# Nanobody substitutions against a GGDEF domain-containing protein

The target is a GGDEF domain-containing protein from Candidatus Hydrogenedentes, possibly a single domain of it.

Target sequence: MDNAPVPAESDPAHLAETQQALVEHWRVRGTESETLNWELLLETLEERILDLLKNNPNKLLGTLYVLDISERTYNEAMRRDGMEARAHALAEAILRRESQKIETRRRYTPRPPEIEDWIR

Starting nanobody: QVQLVESGGGSVQAGGSLRLSCAASGSIFSLGNTGWYRQAPGKQRELVAAIRRYGSTNYADFVKGRFTISRDNAKNTVYLQMNSLKPEDTAVYYCKALVRLNPRLFILSLYWGQGTQVTVSS

Structure prediction before any mutation:
Amino acid sequence: MDNAPVPAESDPAHLAETQQALVEHWRVRGTESETLNWELLLETLEERILDLLKNNPNKLLGTLYVLDISERTYNEAMRRDGMEARAHALAEAILRRESQKIETRRRYTPRPPEIEDWIR
Amino acid sequence: QVQLVESGGGSVQAGGSLRLSCAASGSIFSLGNTGWYRQAPGKQRELVAAIRRYGSTNYADFVKGRFTISRDNAKNTVYLQMNSLKPEDTAVYYCKALVRLNPRLFILSLYWGQGTQVTVSS
Repeated sequence: MDNAPVPAESDPAHLAETQQALVEHWRVRGTESETLNWELLLETLEERILDLLKNNPNKLLGTLYVLDISERTYNEAMRRDGMEARAHALAEAILRRESQKIETRRRYTPRPPEIEDWIR
Repeated sequence: QVQLVESGGGSVQAGGSLRLSCAASGSIFSLGNTGWYRQAPGKQRELVAAIRRYGSTNYADFVKGRFTISRDNAKNTVYLQMNSLKPEDTAVYYCKALVRLNPRLFILSLYWGQGTQVTVSS
């Protein structure tokens, strides 16, 4: 029996609010017809971050500043080998921060994704 | 409408190998996270392996090192190399992927392929 609160990453209301923040701040749209999950949000954001890294890095840096994502976090992500891995690391940090801002109203605890979540 | 298309299925003897491919039937911008699933007659469809856009992989426990998922992002194609095949691997194999169609939009849509038959004889 599950006595713990539902993790924010699997709470549908939290996921929907997080998606709306990504639409608003990052101009991404998860138009999945079935189920919104953390990995869908992350992968959609990765596509946008990869585009920004390649084509408009100053806009990326400006938005990271507004979101209060540290230069250290950025620098650690940029140590990854290859642009796609860098985009993934930044997107994960960004998504966690966006979710955290929403979570201050709800107090959920994140947990790691499962293999099936990668392509739901 | 775009469709995922599996290829490389067929019949082999136990111990043999097959390589499955999954690609789109039309123009796409990119293939995202992708998984291979299988369904034997009378059984539920089950995940076999998955691969992220950036190459991280995961496998179902029953694979036990026999199968390898890989991708070629330049060709927007995902592969499943199947070695040491057993009769219990007989099933229809499906790919399922998140796909970005339009380079101007950051939208991912979920697609299934129609499946390819793999038959492993004793």

The site is largely helical and acidic. Target Glu39, Glu43 and Glu47 meet the nanobody's binding loops (CDRs), with CDR2 also reaching target Glu84 and His88. CDR3 lies along a target loop containing Val28 and Arg29, and the target's C-terminal tail contributes Ile115, Trp118 and Ile119.

All structures and outcomes here are computed predictions, untested by experiment. Each variant is compared with the baseline, the best design so far. Substitutions are always in the nanobody, and numbering is sequential along each chain, without an antibody scheme.

## CDR2 and the target's tail

The first variant, Ser56 to Asp in CDR2 with Lys96 to His in CDR3, ranks far lower. In the baseline, Ser56 rests against target Trp118 and Lys96 hydrogen-bonds to the backbone of target Ile119. The variant has no reliable pose. Both substitutions make the binder more negative, which may suit this acidic site poorly.

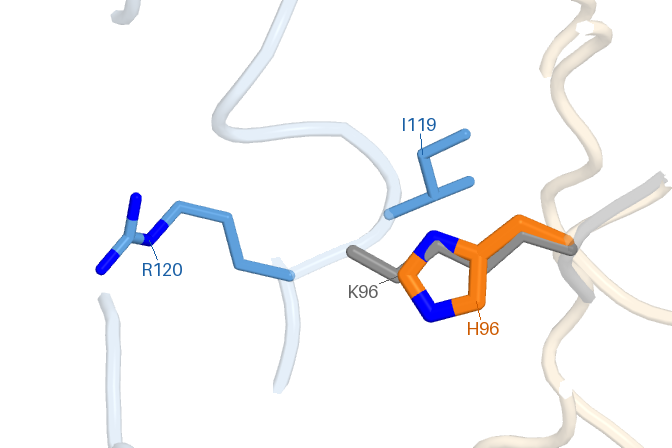
Lys96 to His, overlaid on the baseline pose, with the old side chain gray, the new one orange, and target Ile119 and Arg120 blue. Dashes in these pictures mark polar contacts in a single prediction; only those that persist from model to model count as bonds in the text.

Tyr54 to Asp with Asn58 to Gly, both in CDR2, is strongly disfavored. Tyr54 lies against target Glu84 and His88, hydrogen-bonding to the latter, while Asn58 contacts target Ile115 and Trp118. The variant cannot be placed with confidence. A carboxylate near target Glu84 could be repelled, and glycine offers the tail no side chain.

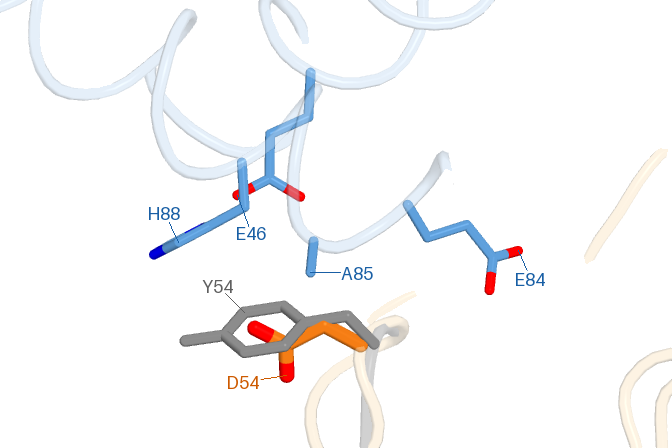
Tyr54 to Asp on the baseline pose, with target Glu84 and His88.

## CDR3 between loop and helix

The calculation heavily disfavors Thr57 to Met in CDR2 with Ile107 to Arg in CDR3. Thr57 only grazes target Trp118, whereas Ile107 sits against target Arg29. No dependable pose emerges. Repulsion between the two arginines is plausible, though the methionine may also contribute.

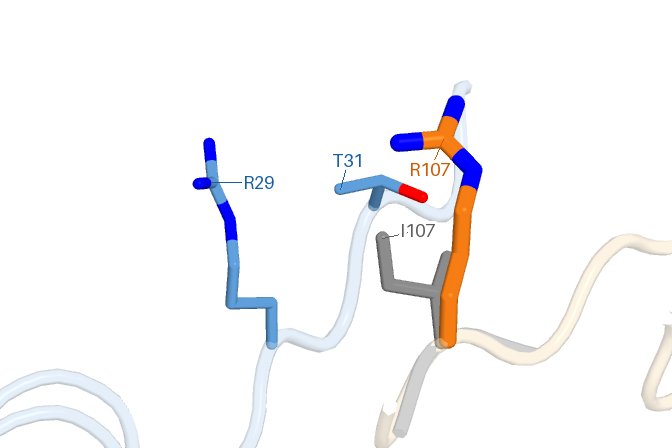
Ile107 to Arg on the baseline pose, near target Arg29 and Thr31.

Leu108 to Asn alone ranks lower. Leucine nestles against target Glu43 and Thr44, and with asparagine the pose becomes uncertain. Polar residues also expose nonpolar carbon atoms, which leucine probably covers better than a small amide.

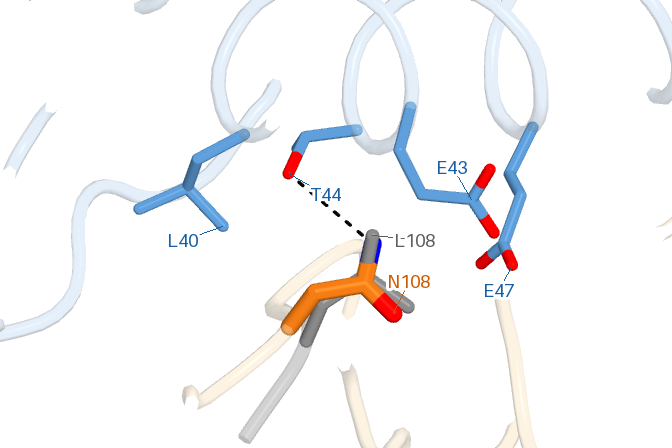
Leu108 to Asn beside target Glu43 and Thr44.

Arg100 to Gly with Leu108 to Phe ranks far below the baseline. It removes the CDR3 arginine that forms a salt bridge with target Glu47 and introduces a bulky ring where leucine meets the helix. Either could account for the lack of a credible pose.

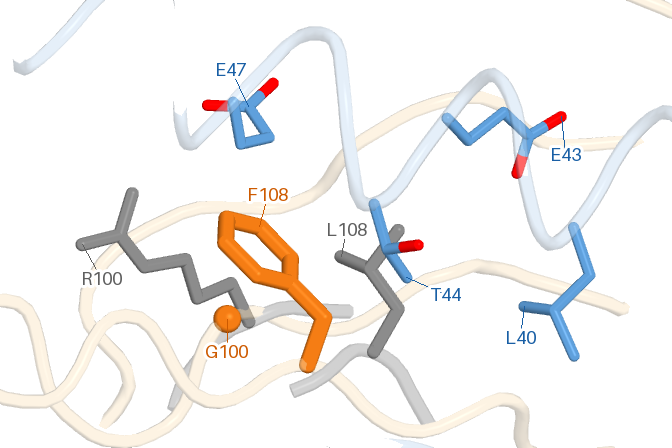
Arg100 to Gly and Leu108 to Phe, with target Glu43, Thr44 and Glu47.

## CDR1 and CDR2 at the acidic face

Asn33 to His in CDR1 with Ser56 to Phe in CDR2 ranks higher. His33 keeps the backbone hydrogen bond to target Glu43 but drops asparagine's other contacts there. It packs against target Trp118, whose backbone Asn33 hydrogen-bonds to in the starting design. Phe56 makes no persistent contact, and binder Arg52 gains a salt bridge to target Glu43. Neither substitution can be credited separately, and both enter the baseline.

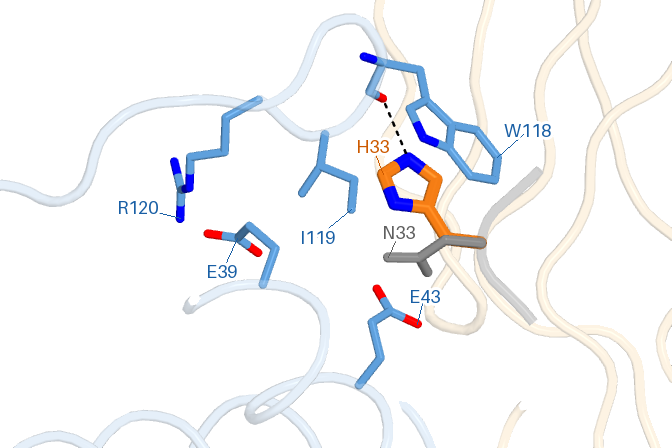
Asn33 to His among target Glu39, Glu43 and Trp118.

His33 to Ala with Arg53 to Tyr is strongly disfavored. The pair removes the ring that meets target Trp118 and the CDR2 charge that pairs with target Glu47. Both losses may matter, and the variant's placement is unresolved.

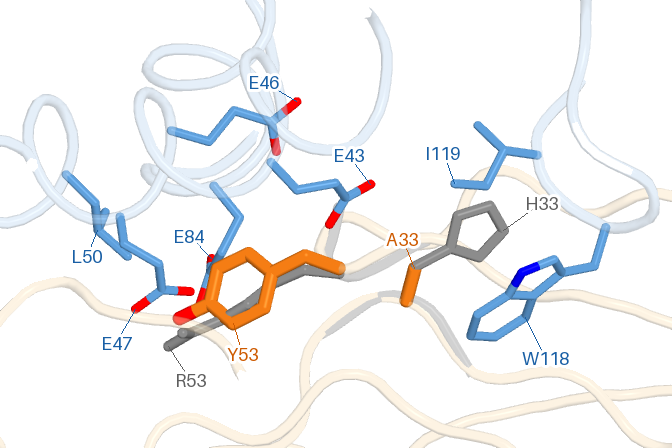
His33 to Ala and Arg53 to Tyr on the baseline pose, with target Glu43, Glu47 and Trp118.

With Gly35 to Ala in CDR1 and Tyr54 to Lys, the design ranks much lower. Gly35 only brushes target Trp118 in the baseline, and the variant yields no trustworthy pose. Variants with either charge at position 54 fare poorly, suggesting that the tyrosine ring matters beside target Glu84 and His88, although each carries a second substitution.

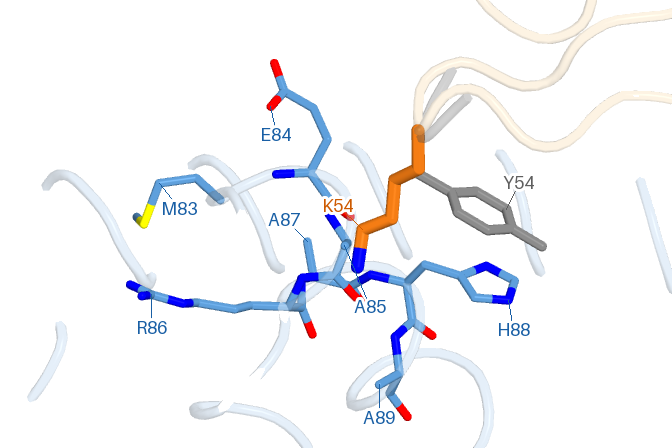
Tyr54 to Lys on the baseline pose, near target Glu84, Ala85 and His88.

Arg53 to Met by itself ranks far lower. Methionine is long and flexible but cannot form arginine's salt bridge to target Glu47, and the complex is no longer well defined. This single substitution points to a need for the charged group.

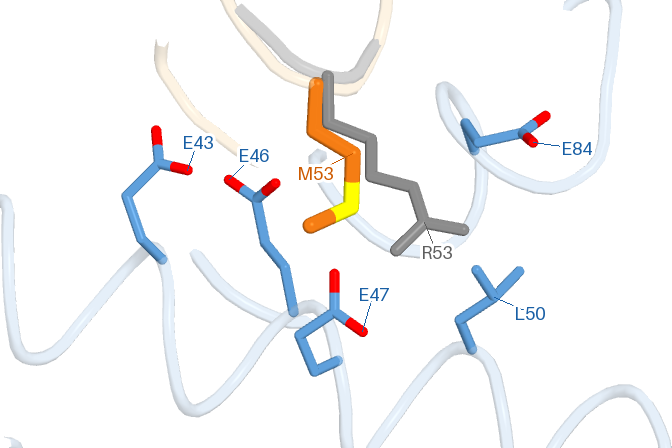
Arg53 to Met on the baseline pose, with target Glu43, Glu46 and Glu47.

## The tip and base of CDR3

The calculation strongly disfavors Phe29 to Tyr in CDR1 with Phe106 to Trp in CDR3. Binder Phe29 scarcely reaches target Glu47. Phe106, however, sits among target Val28, Glu47, Arg48 and Asp51, and its backbone hydrogen-bonds to that of target Arg29. The larger indole may not fit, though there is no reliable pose to confirm this.

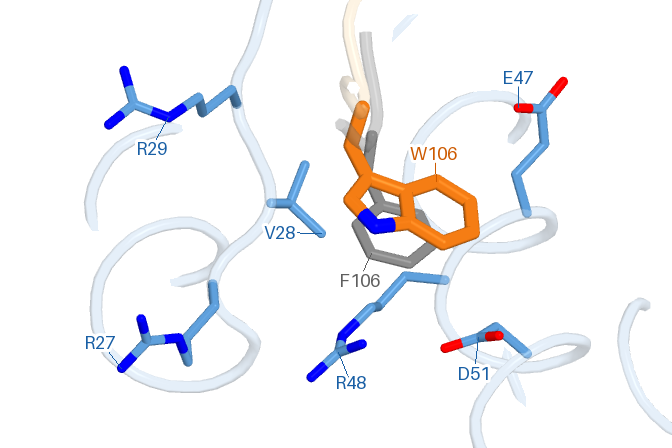
Phe106 to Trp among target Val28, Arg29, Glu47, Arg48 and Asp51.

Lys96 to Asn ranks lower. In this baseline lysine only skims target Trp118; asparagine finds no lasting partner, and the pose shifts. Direct contacts do not explain the result, though the lost positive charge could play a part.

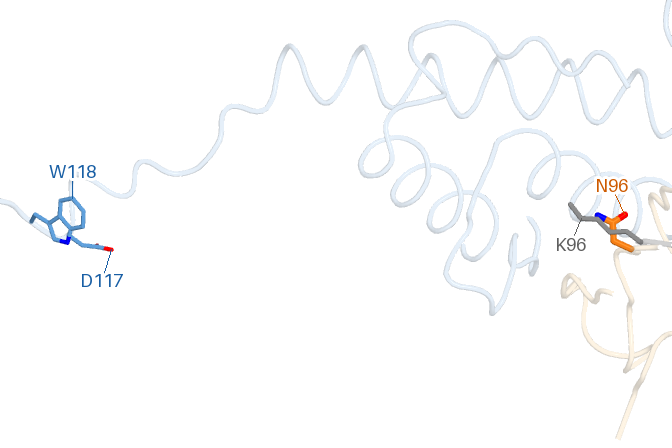
Lys96 to Asn near target Asp117 and Trp118.

Ile107 to Val is favored and joins the baseline. Valine, one carbon smaller, still rests against target Arg29, while binder Tyr54 gains contact with target Ala85. The unchanged local contact does not explain the gain, but the smaller side chain may let the nanobody settle differently.

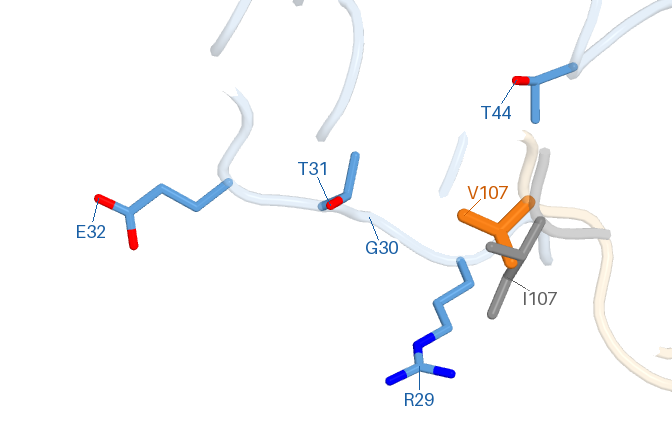
Ile107 to Val beside target Arg29 and Thr31.

## Position 33 and the hydrophobic stretch of CDR3

His33 to Trp with Leu105 to Lys ranks far lower. In the current baseline, His33 contacts target Glu39 and Glu43, with a hydrogen bond to the first and a backbone hydrogen bond to the second. Leu105 leans on target Arg29. The variant has no convincing pose; tryptophan may crowd the helix, and lysine may repel the arginine.

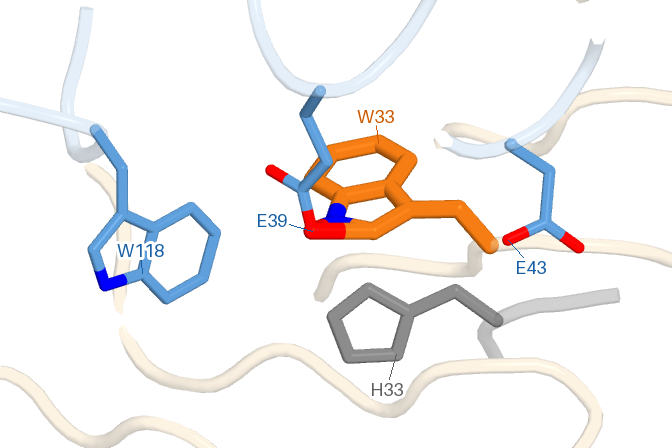
His33 to Trp with target Glu39, Glu43 and Trp118.

His33 to Lys with Leu105 to Ala ranks about level, so the baseline stands. Lys33 forms salt bridges with target Glu39 and Glu116, touches target Trp118 and retains the backbone bond to target Glu43. Ala105 hardly reaches target Arg29. The new charge pairs may offset the lost packing.

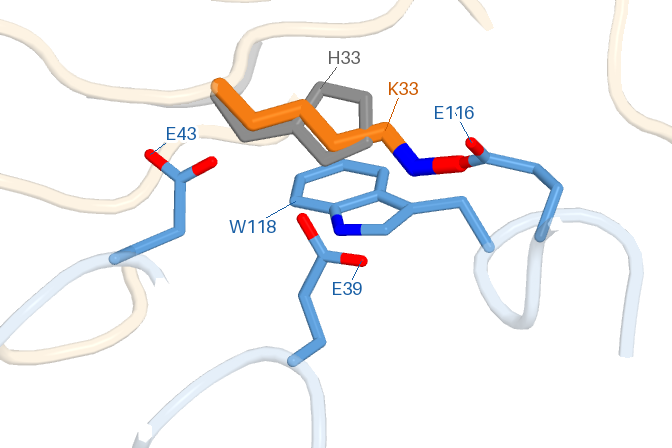
His33 to Lys with target Glu39, Glu43, Glu116 and Trp118.

Phe106 to Leu with Leu108 to Ala is heavily disfavored. Both shrink side chains with broad contacts: Phe106 between the target's loop and helix, and Leu108 along target Glu43, Thr44 and now Glu47. The pose is undetermined, plausibly because too little nonpolar surface remains.

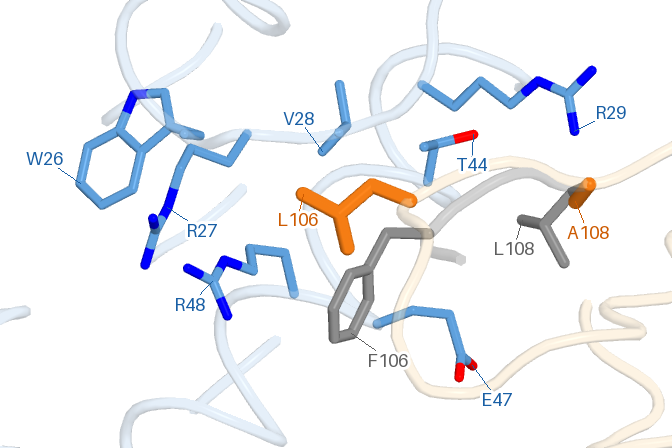
Phe106 to Leu and Leu108 to Ala on the baseline pose, with target Val28, Thr44, Glu47 and Arg48.

## Along the target helix from Glu39 to Glu47

The calculation favors Phe29 to Tyr in CDR1 with Leu98 to Asn in CDR3, and both carry forward. Leu98 packs against target Leu40 and Glu43; Asn98 keeps the former contact and hydrogen-bonds to target Glu39 and Glu43. Tyr29 has no stable contact, so the amide is the likelier contributor, though it is not tested alone.

Elsewhere, binder Arg52, Tyr54 and Val107 gain packing against target His88, Leu50 and Thr31, respectively. Binder Ser30 loses a hydrogen bond to target Glu47, and target Glu43 loses its packing with binder His33 and its salt bridge with binder Arg52.

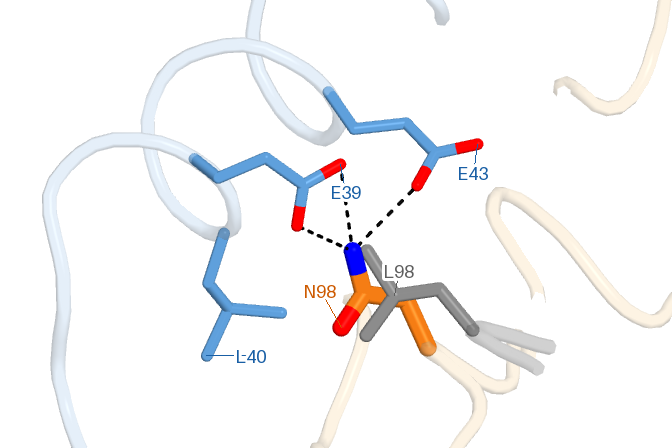
Leu98 to Asn beside target Glu39, Leu40 and Glu43.

Arg52 to Lys in CDR2 with Leu108 to Met ranks lower. Lys52 still touches target His88 but trades arginine's hydrogen bond there for a salt bridge to target Glu39. Met108 keeps leucine's contacts, including a backbone hydrogen bond to target Thr31, and adds one to target Thr44 plus contact with target Glu47. Binder Tyr54 leaves target Leu50 and engages target His88, while binder Arg100 gains packing against target Glu47. These contacts do not explain the decline.

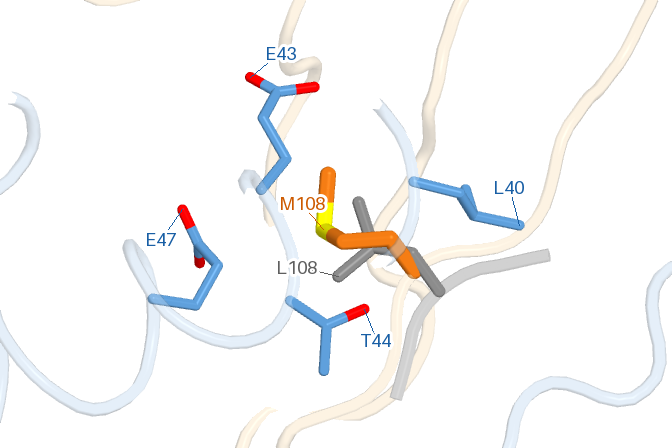
Leu108 to Met with target Glu43, Thr44 and Glu47.

Arg100 to Glu with Leu108 to Ala is strongly disfavored. A like charge replaces a salt-bridge partner of target Glu47, and alanine offers little to cover target Glu43 and Thr44. Repulsion and lost packing may both underlie the absence of a reliable pose.

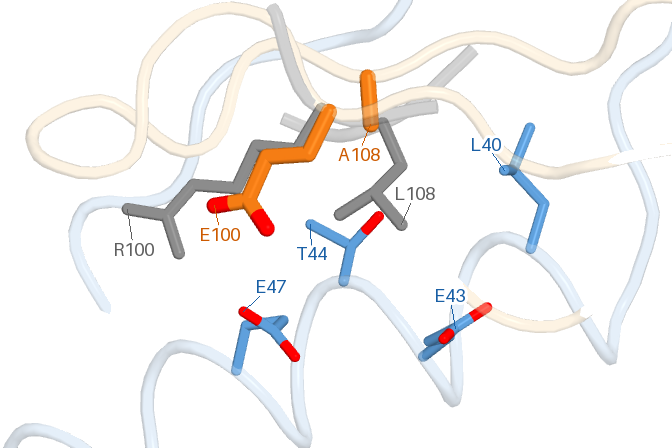
Arg100 to Glu and Leu108 to Ala on the baseline pose, with target Glu43, Thr44 and Glu47.

## The whole interface

The best design carries Phe29 to Tyr, Asn33 to His, Ser56 to Phe, Leu98 to Asn and Ile107 to Val. It ranks far higher than the start, and its interface is confidently predicted.

Final nanobody: QVQLVESGGGSVQAGGSLRLSCAASGSIYSLGHTGWYRQAPGKQRELVAAIRRYGFTNYADFVKGRFTISRDNAKNTVYLQMNSLKPEDTAVYYCKANVRLNPRLFVLSLYWGQGTQVTVSS

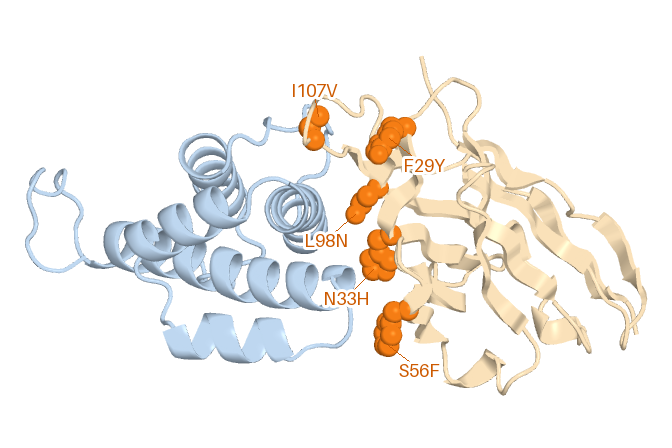
The final complex, with the target pale blue, the nanobody pale orange and side chains that differ from the start as orange spheres.

The predictions favor a binder that meets the acidic helix with positive charges and hydrogen-bond donors. Arg53 and Arg100 pair with target Glu47, while His33 and Asn98 engage target Glu39 and Glu43. Nearby, Arg52 hydrogen-bonds to target His88, and the aromatic Tyr54 covers target Leu50 and Glu84 while hydrogen-bonding to target Glu47.

They also favor a closely sized hydrophobic stretch in CDR3: Leu105 and Val107 against target Arg29, Phe106 between loop and helix, and Leu108 over target Glu43 and Thr44. Binder Ser109 and the backbone of Leu110 add hydrogen bonds to target Thr31 and Ser33, respectively. The target's tail is absent from the final interface.

The calculation most directly disfavors replacing Arg53, Lys96 or Leu108, each of which ranks lower in a single substitution. Paired variants also suggest avoiding new acidic residues, a charge at 54, tryptophan at 33, positive charges beside target Arg29, and larger or smaller side chains at 106 and 108.